# Exploring a nanobody against Protocadherin-16

The target is a cadherin domain of human Protocadherin-16.

Target sequence: YPREYAASISAQSPPGTAVLRLRAHDPDQGSHGRLSYHILAGNSPPLFTLDEQSGLLTVAWPLARRANSVVQLEIGAEDGGGLQAEPSARVDISIVPGTPTPPIF

Starting nanobody, numbered sequentially along the chain: QLQLVESGGGLVQAGGSLRLSCTASGSKDDLGWFRQGPGKEREFVAVIEDEGGEPYYVDSVKGRFTISRDNAKNTLYLQMNSLKSEDTAVYYCAATGDDYDSDSVYWGKGTRVTVSS

Predicted complex (target, then binder):
């Protein structure tokens, strides 16, 4: 079943900033129970990177030029035999401008 | 149009070093290195901004790899030290253009690095 995730990230976030962690649920898999996470679509330009083991999605490119845009990623998980353990997930990442504005008044 | 040509790959023993080069022609902004290991998707390695931003590295290469650029020569470098077998991959130079309206990411053809034990 597709999973949907939504996150916001500041356009001022430097490369290396964590966005979110994806989780695939297949605890009963045998010798192929370890999952590898992969970005299947939507990462062009390659603004984000995904740790294959942990599922941690992080900023890979500077985002300053992308304020007010939404990046839609498709992310899959595969077991050690190359079989998909779950349906792909959709991730919507809203890139928001700037640092927080100080309180006014 | 932006063209990227990588060189410097080869076979090296674990613990060894290589320096990759990428000659970029045309307008560019951010430059980086990605790699694709056997049976894997292309993954991020390092990035450096055009205007002197701090380099950023994937955790698995921090302390071992150094990205640098020479804007006078239009060349991006990746110094790879203390190489491990898991560093075996085709390494790709990548760039975004200097135009805010461009969505394009340009890729080189790749240079193969093989680390043997």
């Amino acid at each position: 079943y597709p999973r949907e995730y939504a996150a916001s990230i500041s356009a001022q976030s430097p490369p290396g900033t964590a966005v979110l962690r994806l989780r695939a649920h297949d605890p009963d898999q045998g010798s192929h129970g370890r999952l590898s996470y992969h970005i299947l679509a939507g990462n062009s330009p390659p603004l984000f990177t995904l740790d294959e083991q942990s599922g941690l999605l992080t900023v890979a490119w500077p985002l300053a030029r992308r304020a007010n845009s939404v990046v839609q990623l498709e992310i899959g998980a595969e077991d050690g035999g190359g079989l998909q353990a779950e349906p792909s997930a959709r991730v919507d990442i809203s890139i928001v401008p700037g640092t927080p504005t100080p309180p006014i008044f | 149009q932006l063209q990227l040509v990588e060189s410097g790959g080869g076979l090296v023993q674990a613990g060894g070093s290589l320096r990759l080069s990428c000659t970029a022609s045309g307008s560019k902004d951010d430059l980086g290195w990605f790699r694709q290991g056997p049976g894997k998707e292309r993954e991020f390695v390092a990035v450096i901004e055009d205007e002197g931003g701090e380099p950023y590295y994937v955790d698995s290469v921090k302390g071992r790899f150094t990205i640098s650029r020479d804007n006078a020569k239009n060349t991006l470098y990746l110094q790879m030290n203390s190489l491990k077998s898991e560093d075996t991959a085709v390494y790709y130079c990548a760039a975004t253009g200097d135009d805010y309206d461009s969505d394009s990411v340009y890729w080189g053809k790749g240079t193969r690095v093989t680390v043997s034990s």

Every structure and outcome here is a computed prediction, and none comes from a laboratory measurement.

## Candidate 1

Q: What happens when the binder takes V to L at position 47, Y to I at position 56 and D to Y at position 98?

A: The combination is predicted to be damaging, so the starting design remains the parent sequence, the best so far. There, V47 rests against target P15 and W61, Y56 covers target P15 and G16, and D98 grazes target R65. The candidate cannot be placed reliably on the target, and no single swap can be blamed.

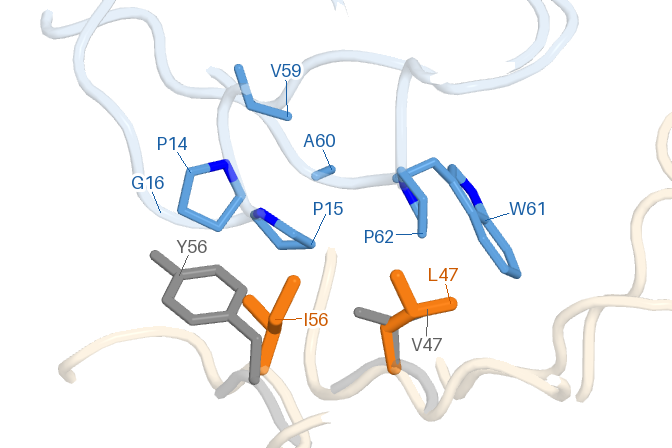
V to L at position 47 and Y to I at position 56 are overlaid on the earlier pose, with old side chains gray, new ones orange and target residues, including P15, G16 and W61, blue. Dashes in these pictures mark polar contacts in a single prediction; the text follows the consensus of the predictions, so the two can differ.

## Candidate 2

Q: How does the binder fare with Y to T at position 56 and A to V at position 95?

A: This pair is also predicted to be damaging and is dropped. Threonine lacks the ring that lies against target P15 and G16, while valine adds bulk where A95 just reaches target W61. Either could matter, but the new binding geometry is uncertain.

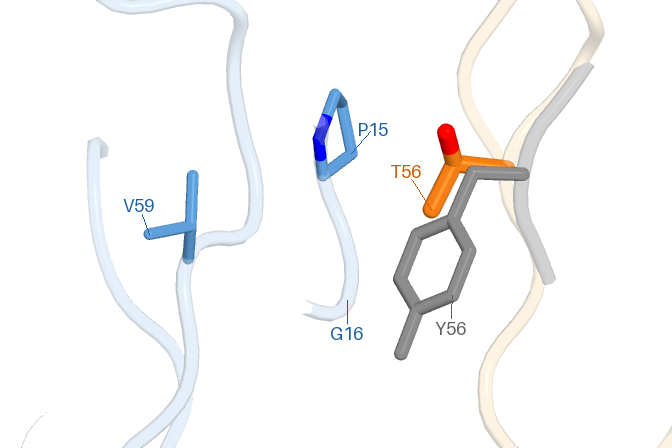
Y to T at position 56 is overlaid on the earlier pose beside target P15, G16 and V59.

## Candidate 3

Q: What follows from Y to W at position 100, in the binder's CDR3 loop?

A: The swap is predicted to be tolerated, with essentially no change, and the parent sequence stays. Neither aromatic side chain makes lasting contact with the target, which probably explains the indifference.

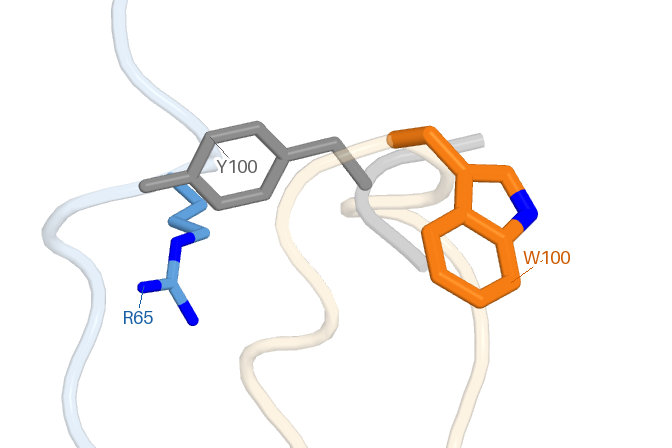
Y to W at position 100 is shown with target R65.

## Candidate 4

Q: What does A to S at position 94, at the base of CDR3, do?

A: It is predicted to be damaging, and alanine stays. A94 lightly touches target W61, while the serine version has no dependable placement. A hydroxyl group may be poorly accommodated beside this largely nonpolar ring.

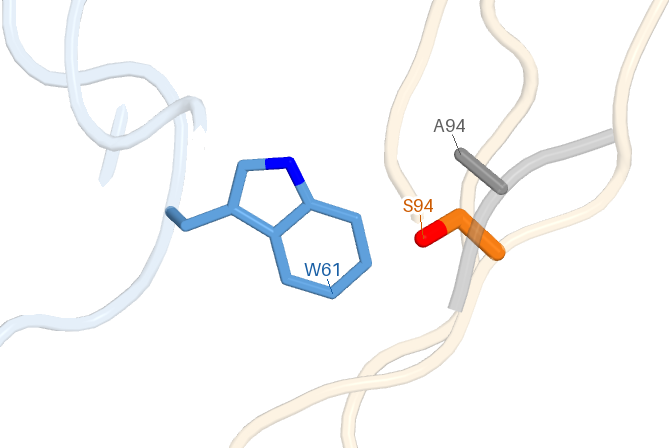
A to S at position 94 is shown with target W61.

## Candidate 5

Q: What comes of V to I at position 47, Y to V at position 56 and D to R at position 103?

A: Together they are predicted to be damaging and are discarded. They enlarge a side chain against target P15 and W61, remove the ring over target P15 and G16, and reverse a charge near target R66. Repulsion between arginines is plausible, but no trustworthy pose emerges to support it.

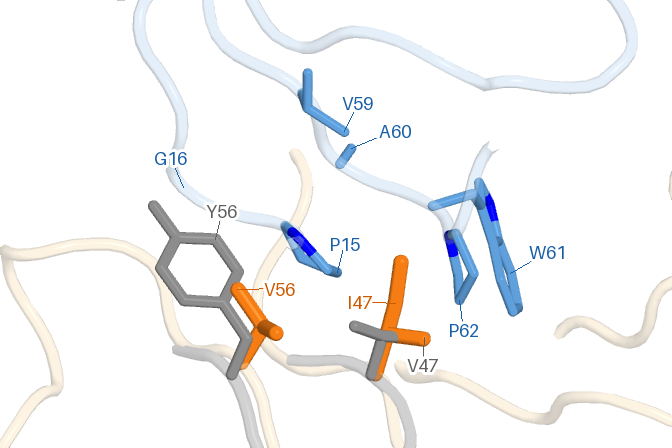
V to I at position 47 and Y to V at position 56 are overlaid on the earlier pose near target P15, G16 and W61.

## Candidate 6

Q: How do Y to S at position 56, Y to P at position 100 and V to L at position 105 work together?

A: They are predicted to be advantageous, and this candidate becomes the parent sequence. Binder L105 lies against target W61, whereas V105 meets target P45 and P46. Binder P100 brushes target R65 and may stiffen CDR3. Binder S56 keeps contact with target P15 but loses G16. Leucine's longer reach is a plausible source of the gain, though the result belongs to the whole set.

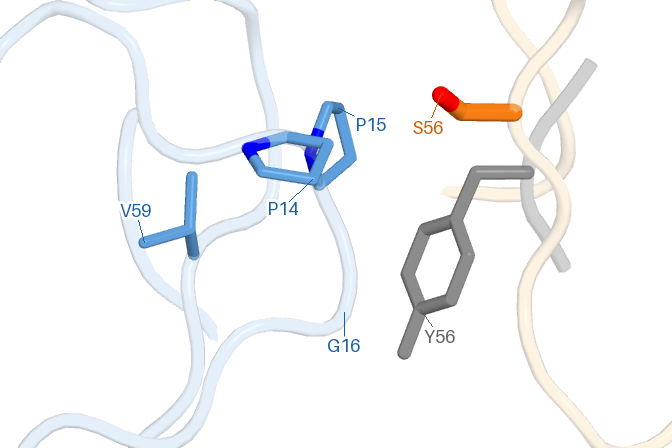
Y to S at position 56 is shown with target P15 and G16.

## Candidate 7

Q: What is the effect of S to Y at position 56, which restores the starting residue?

A: The reversal is predicted to be advantageous and is carried forward alongside P100 and L105. Tyrosine again covers target P15 and G16, and it hydrogen-bonds to target T58. Its flat ring probably suits the exposed proline and glycine. The previous gain thus appears to come from position 100, position 105 or both, despite the serine.

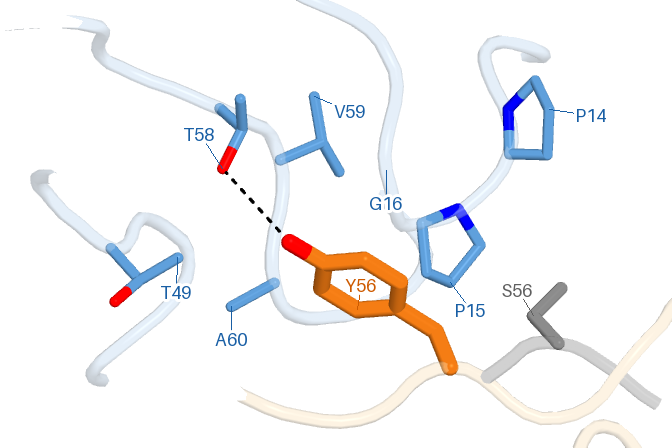
S to Y at position 56 is shown with target P15, G16 and T58.

## Candidate 8

Q: What happens with S to D at position 102 and L to A at position 105?

A: The pair is predicted to be severely damaging and is dropped. In the parent sequence, L105 nestles against target P45 and W61, and S102 skims target R65. The candidate has no reliable pose. Alanine is probably too short to fill leucine's place, although the aspartate may contribute too.

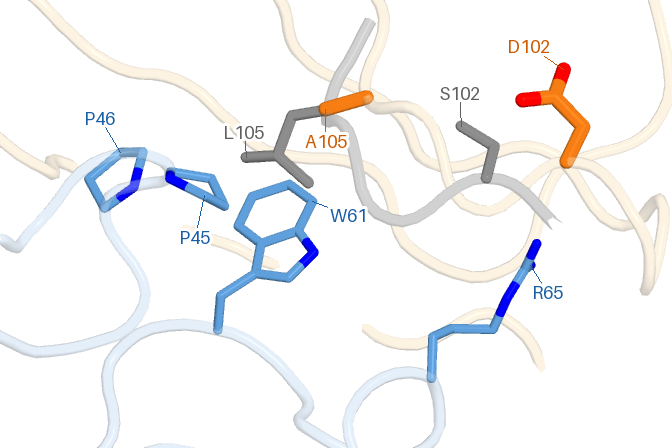
S to D at position 102 and L to A at position 105 are overlaid on the earlier pose with target P45, W61 and R65.

## Candidate 9

Q: How does the binder respond to E to D at position 49, in CDR2?

A: This swap is predicted to be strongly damaging, so glutamate stays. E49 leans on target P62, while D49 makes no persistent target contact. The charge is the same and the side chain is one methylene shorter, suggesting that reach matters here.

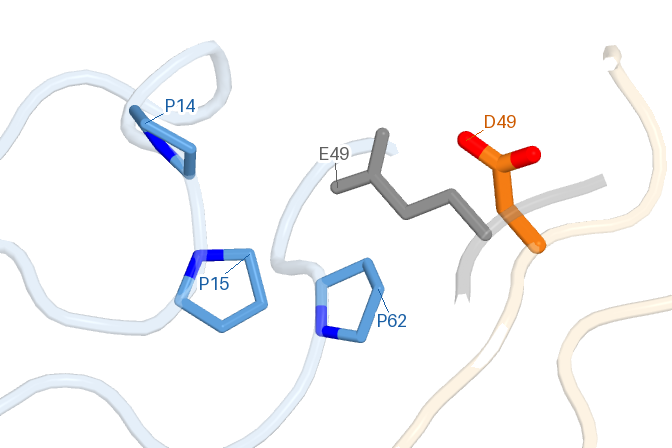
E to D at position 49 is shown with target P14, P15 and P62.

## Candidate 10

Q: What results from A to D at position 95?

A: It is predicted to be severely damaging and is not kept. Both residues only graze target W61, but elsewhere binder D30 loses its packing against W61, as does binder D103 against target R66. A charge at the base of CDR3 may unsettle the surrounding loops.

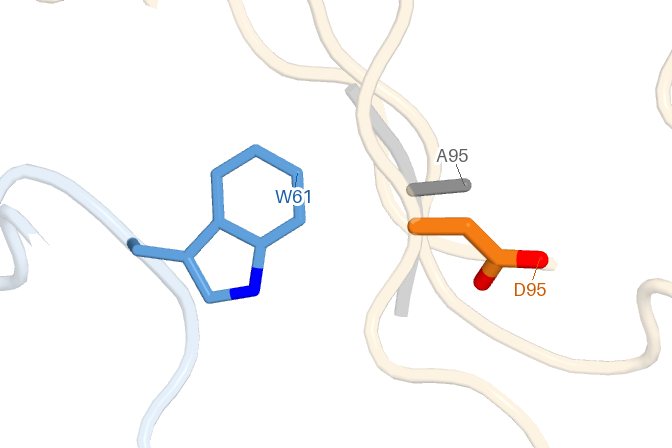
A to D at position 95 is shown with target W61.

## Candidate 11

Q: What about E to F at position 49?

A: Phenylalanine is predicted to be strongly damaging, and the parent sequence stands. The binder adopts a different pose, with F49 against target A64 and R65 instead of P62. Taken with the aspartate result, this suggests that glutamate's length and flexibility fit better than either a shorter acid or a bulky ring.

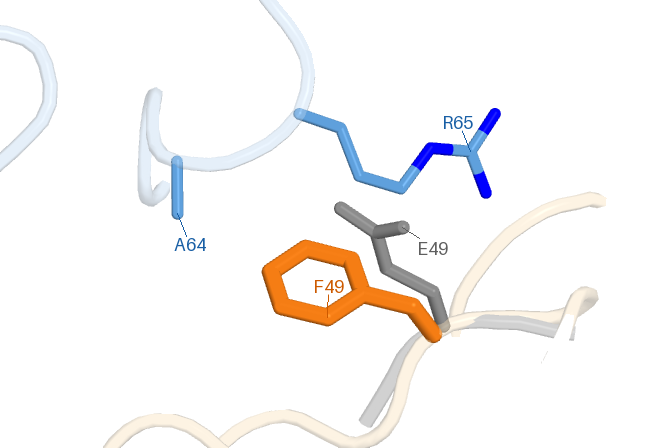
E to F at position 49 is shown near target A64 and R65, with the old binder overlaid on the new pose.

## Candidate 12

Q: What do K to T at position 28 and D to L at position 103 do?

A: They are predicted to be strongly advantageous, and both enter the parent sequence. Binder D103 has a salt bridge, packing and a backbone hydrogen bond with target R66. L103 gives up the salt bridge, keeps the rest and also lies against target R65. Binder F44 gains contact with target T49.

Arginine has a nonpolar stem beneath its charged tip, and covering those stems may be worth more than the ion pair. Position 28 has no stable target contact before or after, so leucine is the likelier cause, although it is not tested alone.

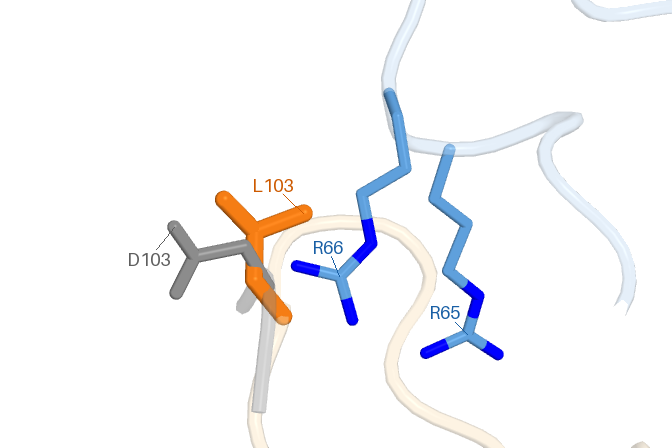
D to L at position 103 is shown with target R65 and R66.

## Candidate 13

Q: How does A to Y at position 94 turn out?

A: It is predicted to be severely damaging and is discarded. A94 now sits snugly against target W61, and the tyrosine version cannot be positioned with confidence. Since serine also does worse, this spot seems to favor a side chain that is both small and nonpolar.

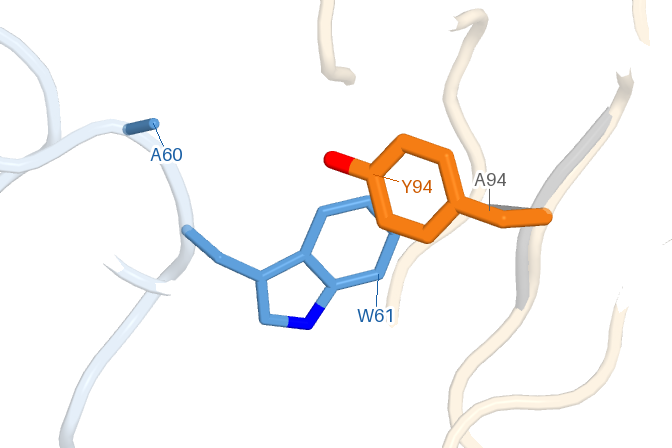
A to Y at position 94 is overlaid on the earlier pose beside target A60 and W61.

## Candidate 14

Q: What follows from V to I at position 47, Y to F at position 56 and D to Y at position 98?

A: The set is predicted to be damaging, leaving the parent sequence unchanged. I47 and F56 keep the old contacts and add target P62 and T58, respectively. Binder E49 gains target P15, and position 98 still only brushes target R65. These added contacts do not explain the decline.

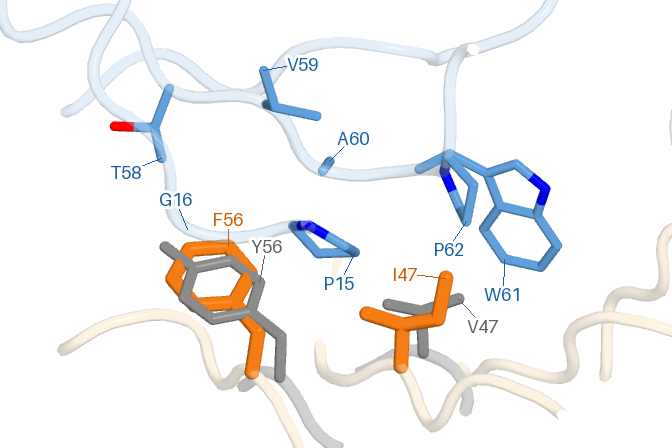
V to I at position 47 and Y to F at position 56 are shown with target P15, T58, W61 and P62.

## Candidate 15

Q: What is the effect of D to E at position 29, D to V at position 30 and D to W at position 99?

A: This candidate is predicted to be strongly damaging and is dropped. E29 preserves the salt bridge to target R65, and V30 still meets target W61 and P62. However, binder positions 99 and 102 lose their backbone hydrogen bonds to R65, even as binder Y56 gains a hydrogen bond to target T58. A disturbed CDR3 shape is a plausible cause.

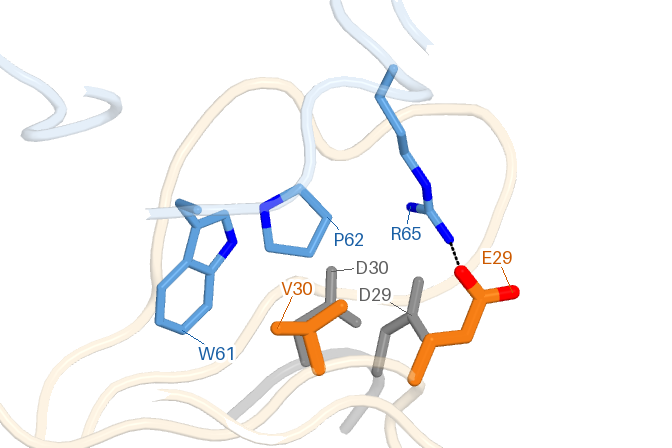
D to E at position 29 and D to V at position 30 are shown with target W61, P62 and R65.

## Candidate 16

Q: How does the binder fare with E to D at position 49 and L to I at position 105?

A: The two are predicted to be damaging, and neither is kept. D49 again falls short of target P62, while I105 retains target P45 and W61 but loses P46. Binder T96 trades its hydrogen bond to target W61 for simple packing and no longer rests on target R65. The aspartate could account for the decline, so isoleucine's own effect is unclear.

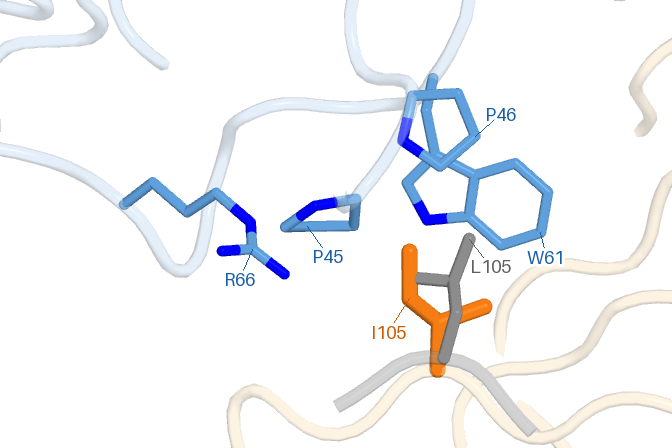
L to I at position 105 is shown with target P45, P46 and W61.

## Candidate 17

Q: What does D to F at position 99 do?

A: It is predicted to be severely damaging, so aspartate stays. The backbone hydrogen bond to target R65 disappears, and F99 finds no lasting contact. Binder L103 also loses its packing against R65, and binder F44 against target T49. As with tryptophan here, a large ring may reshape the loop: even a backbone bond can depend on the side chain.

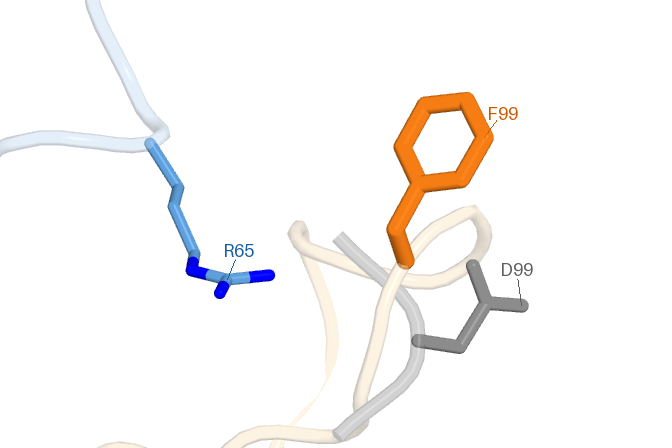
D to F at position 99 is shown with target R65.

## What the predictions favor

The best design is candidate 12, predicted to be far better than the start. It carries K to T at position 28, Y to P at position 100, D to L at position 103 and V to L at position 105.

Final sequence: QLQLVESGGGLVQAGGSLRLSCTASGSTDDLGWFRQGPGKEREFVAVIEDEGGEPYYVDSVKGRFTISRDNAKNTLYLQMNSLKSEDTAVYYCAATGDDPDSLSLYWGKGTRVTVSS

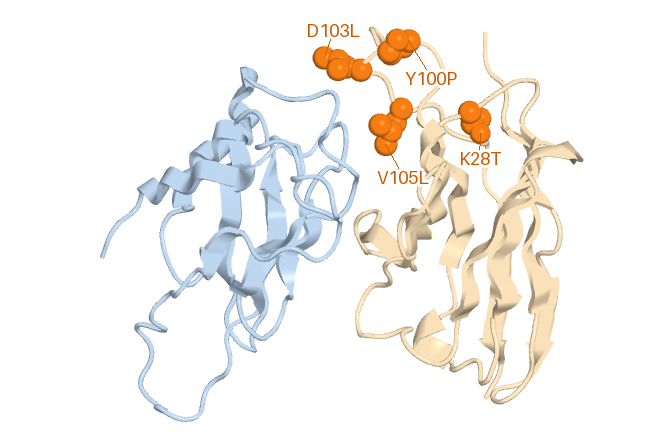
The final complex shows the target in pale blue and the binder in pale orange, with side chains that differ from the start as orange spheres.

The predictions favor a closely fitted, mostly nonpolar surface around target W61 and prolines P15, P45 and P46. The binder supplies it with aromatic F34 and W107, aliphatic V47 and L105, and small A94, while F44 covers target T49 and A60. Tyrosine is preferred at binder position 56, over target P15 and G16, and glutamate at position 49, against target P62.

At target R65 and R66, the favored binder combines a salt bridge from D29, backbone hydrogen bonds through G97, D99, S102 and L103, and nonpolar cover from L103. Binder T96 links this patch to target W61.

The predictions argue against bulk or polarity at binder position 94, an acid at 95, a shorter acid or a ring at 49, and an aromatic residue at 99. Removing the ring at 56 is also disfavored, as, less certainly, is shrinking the leucine at 105.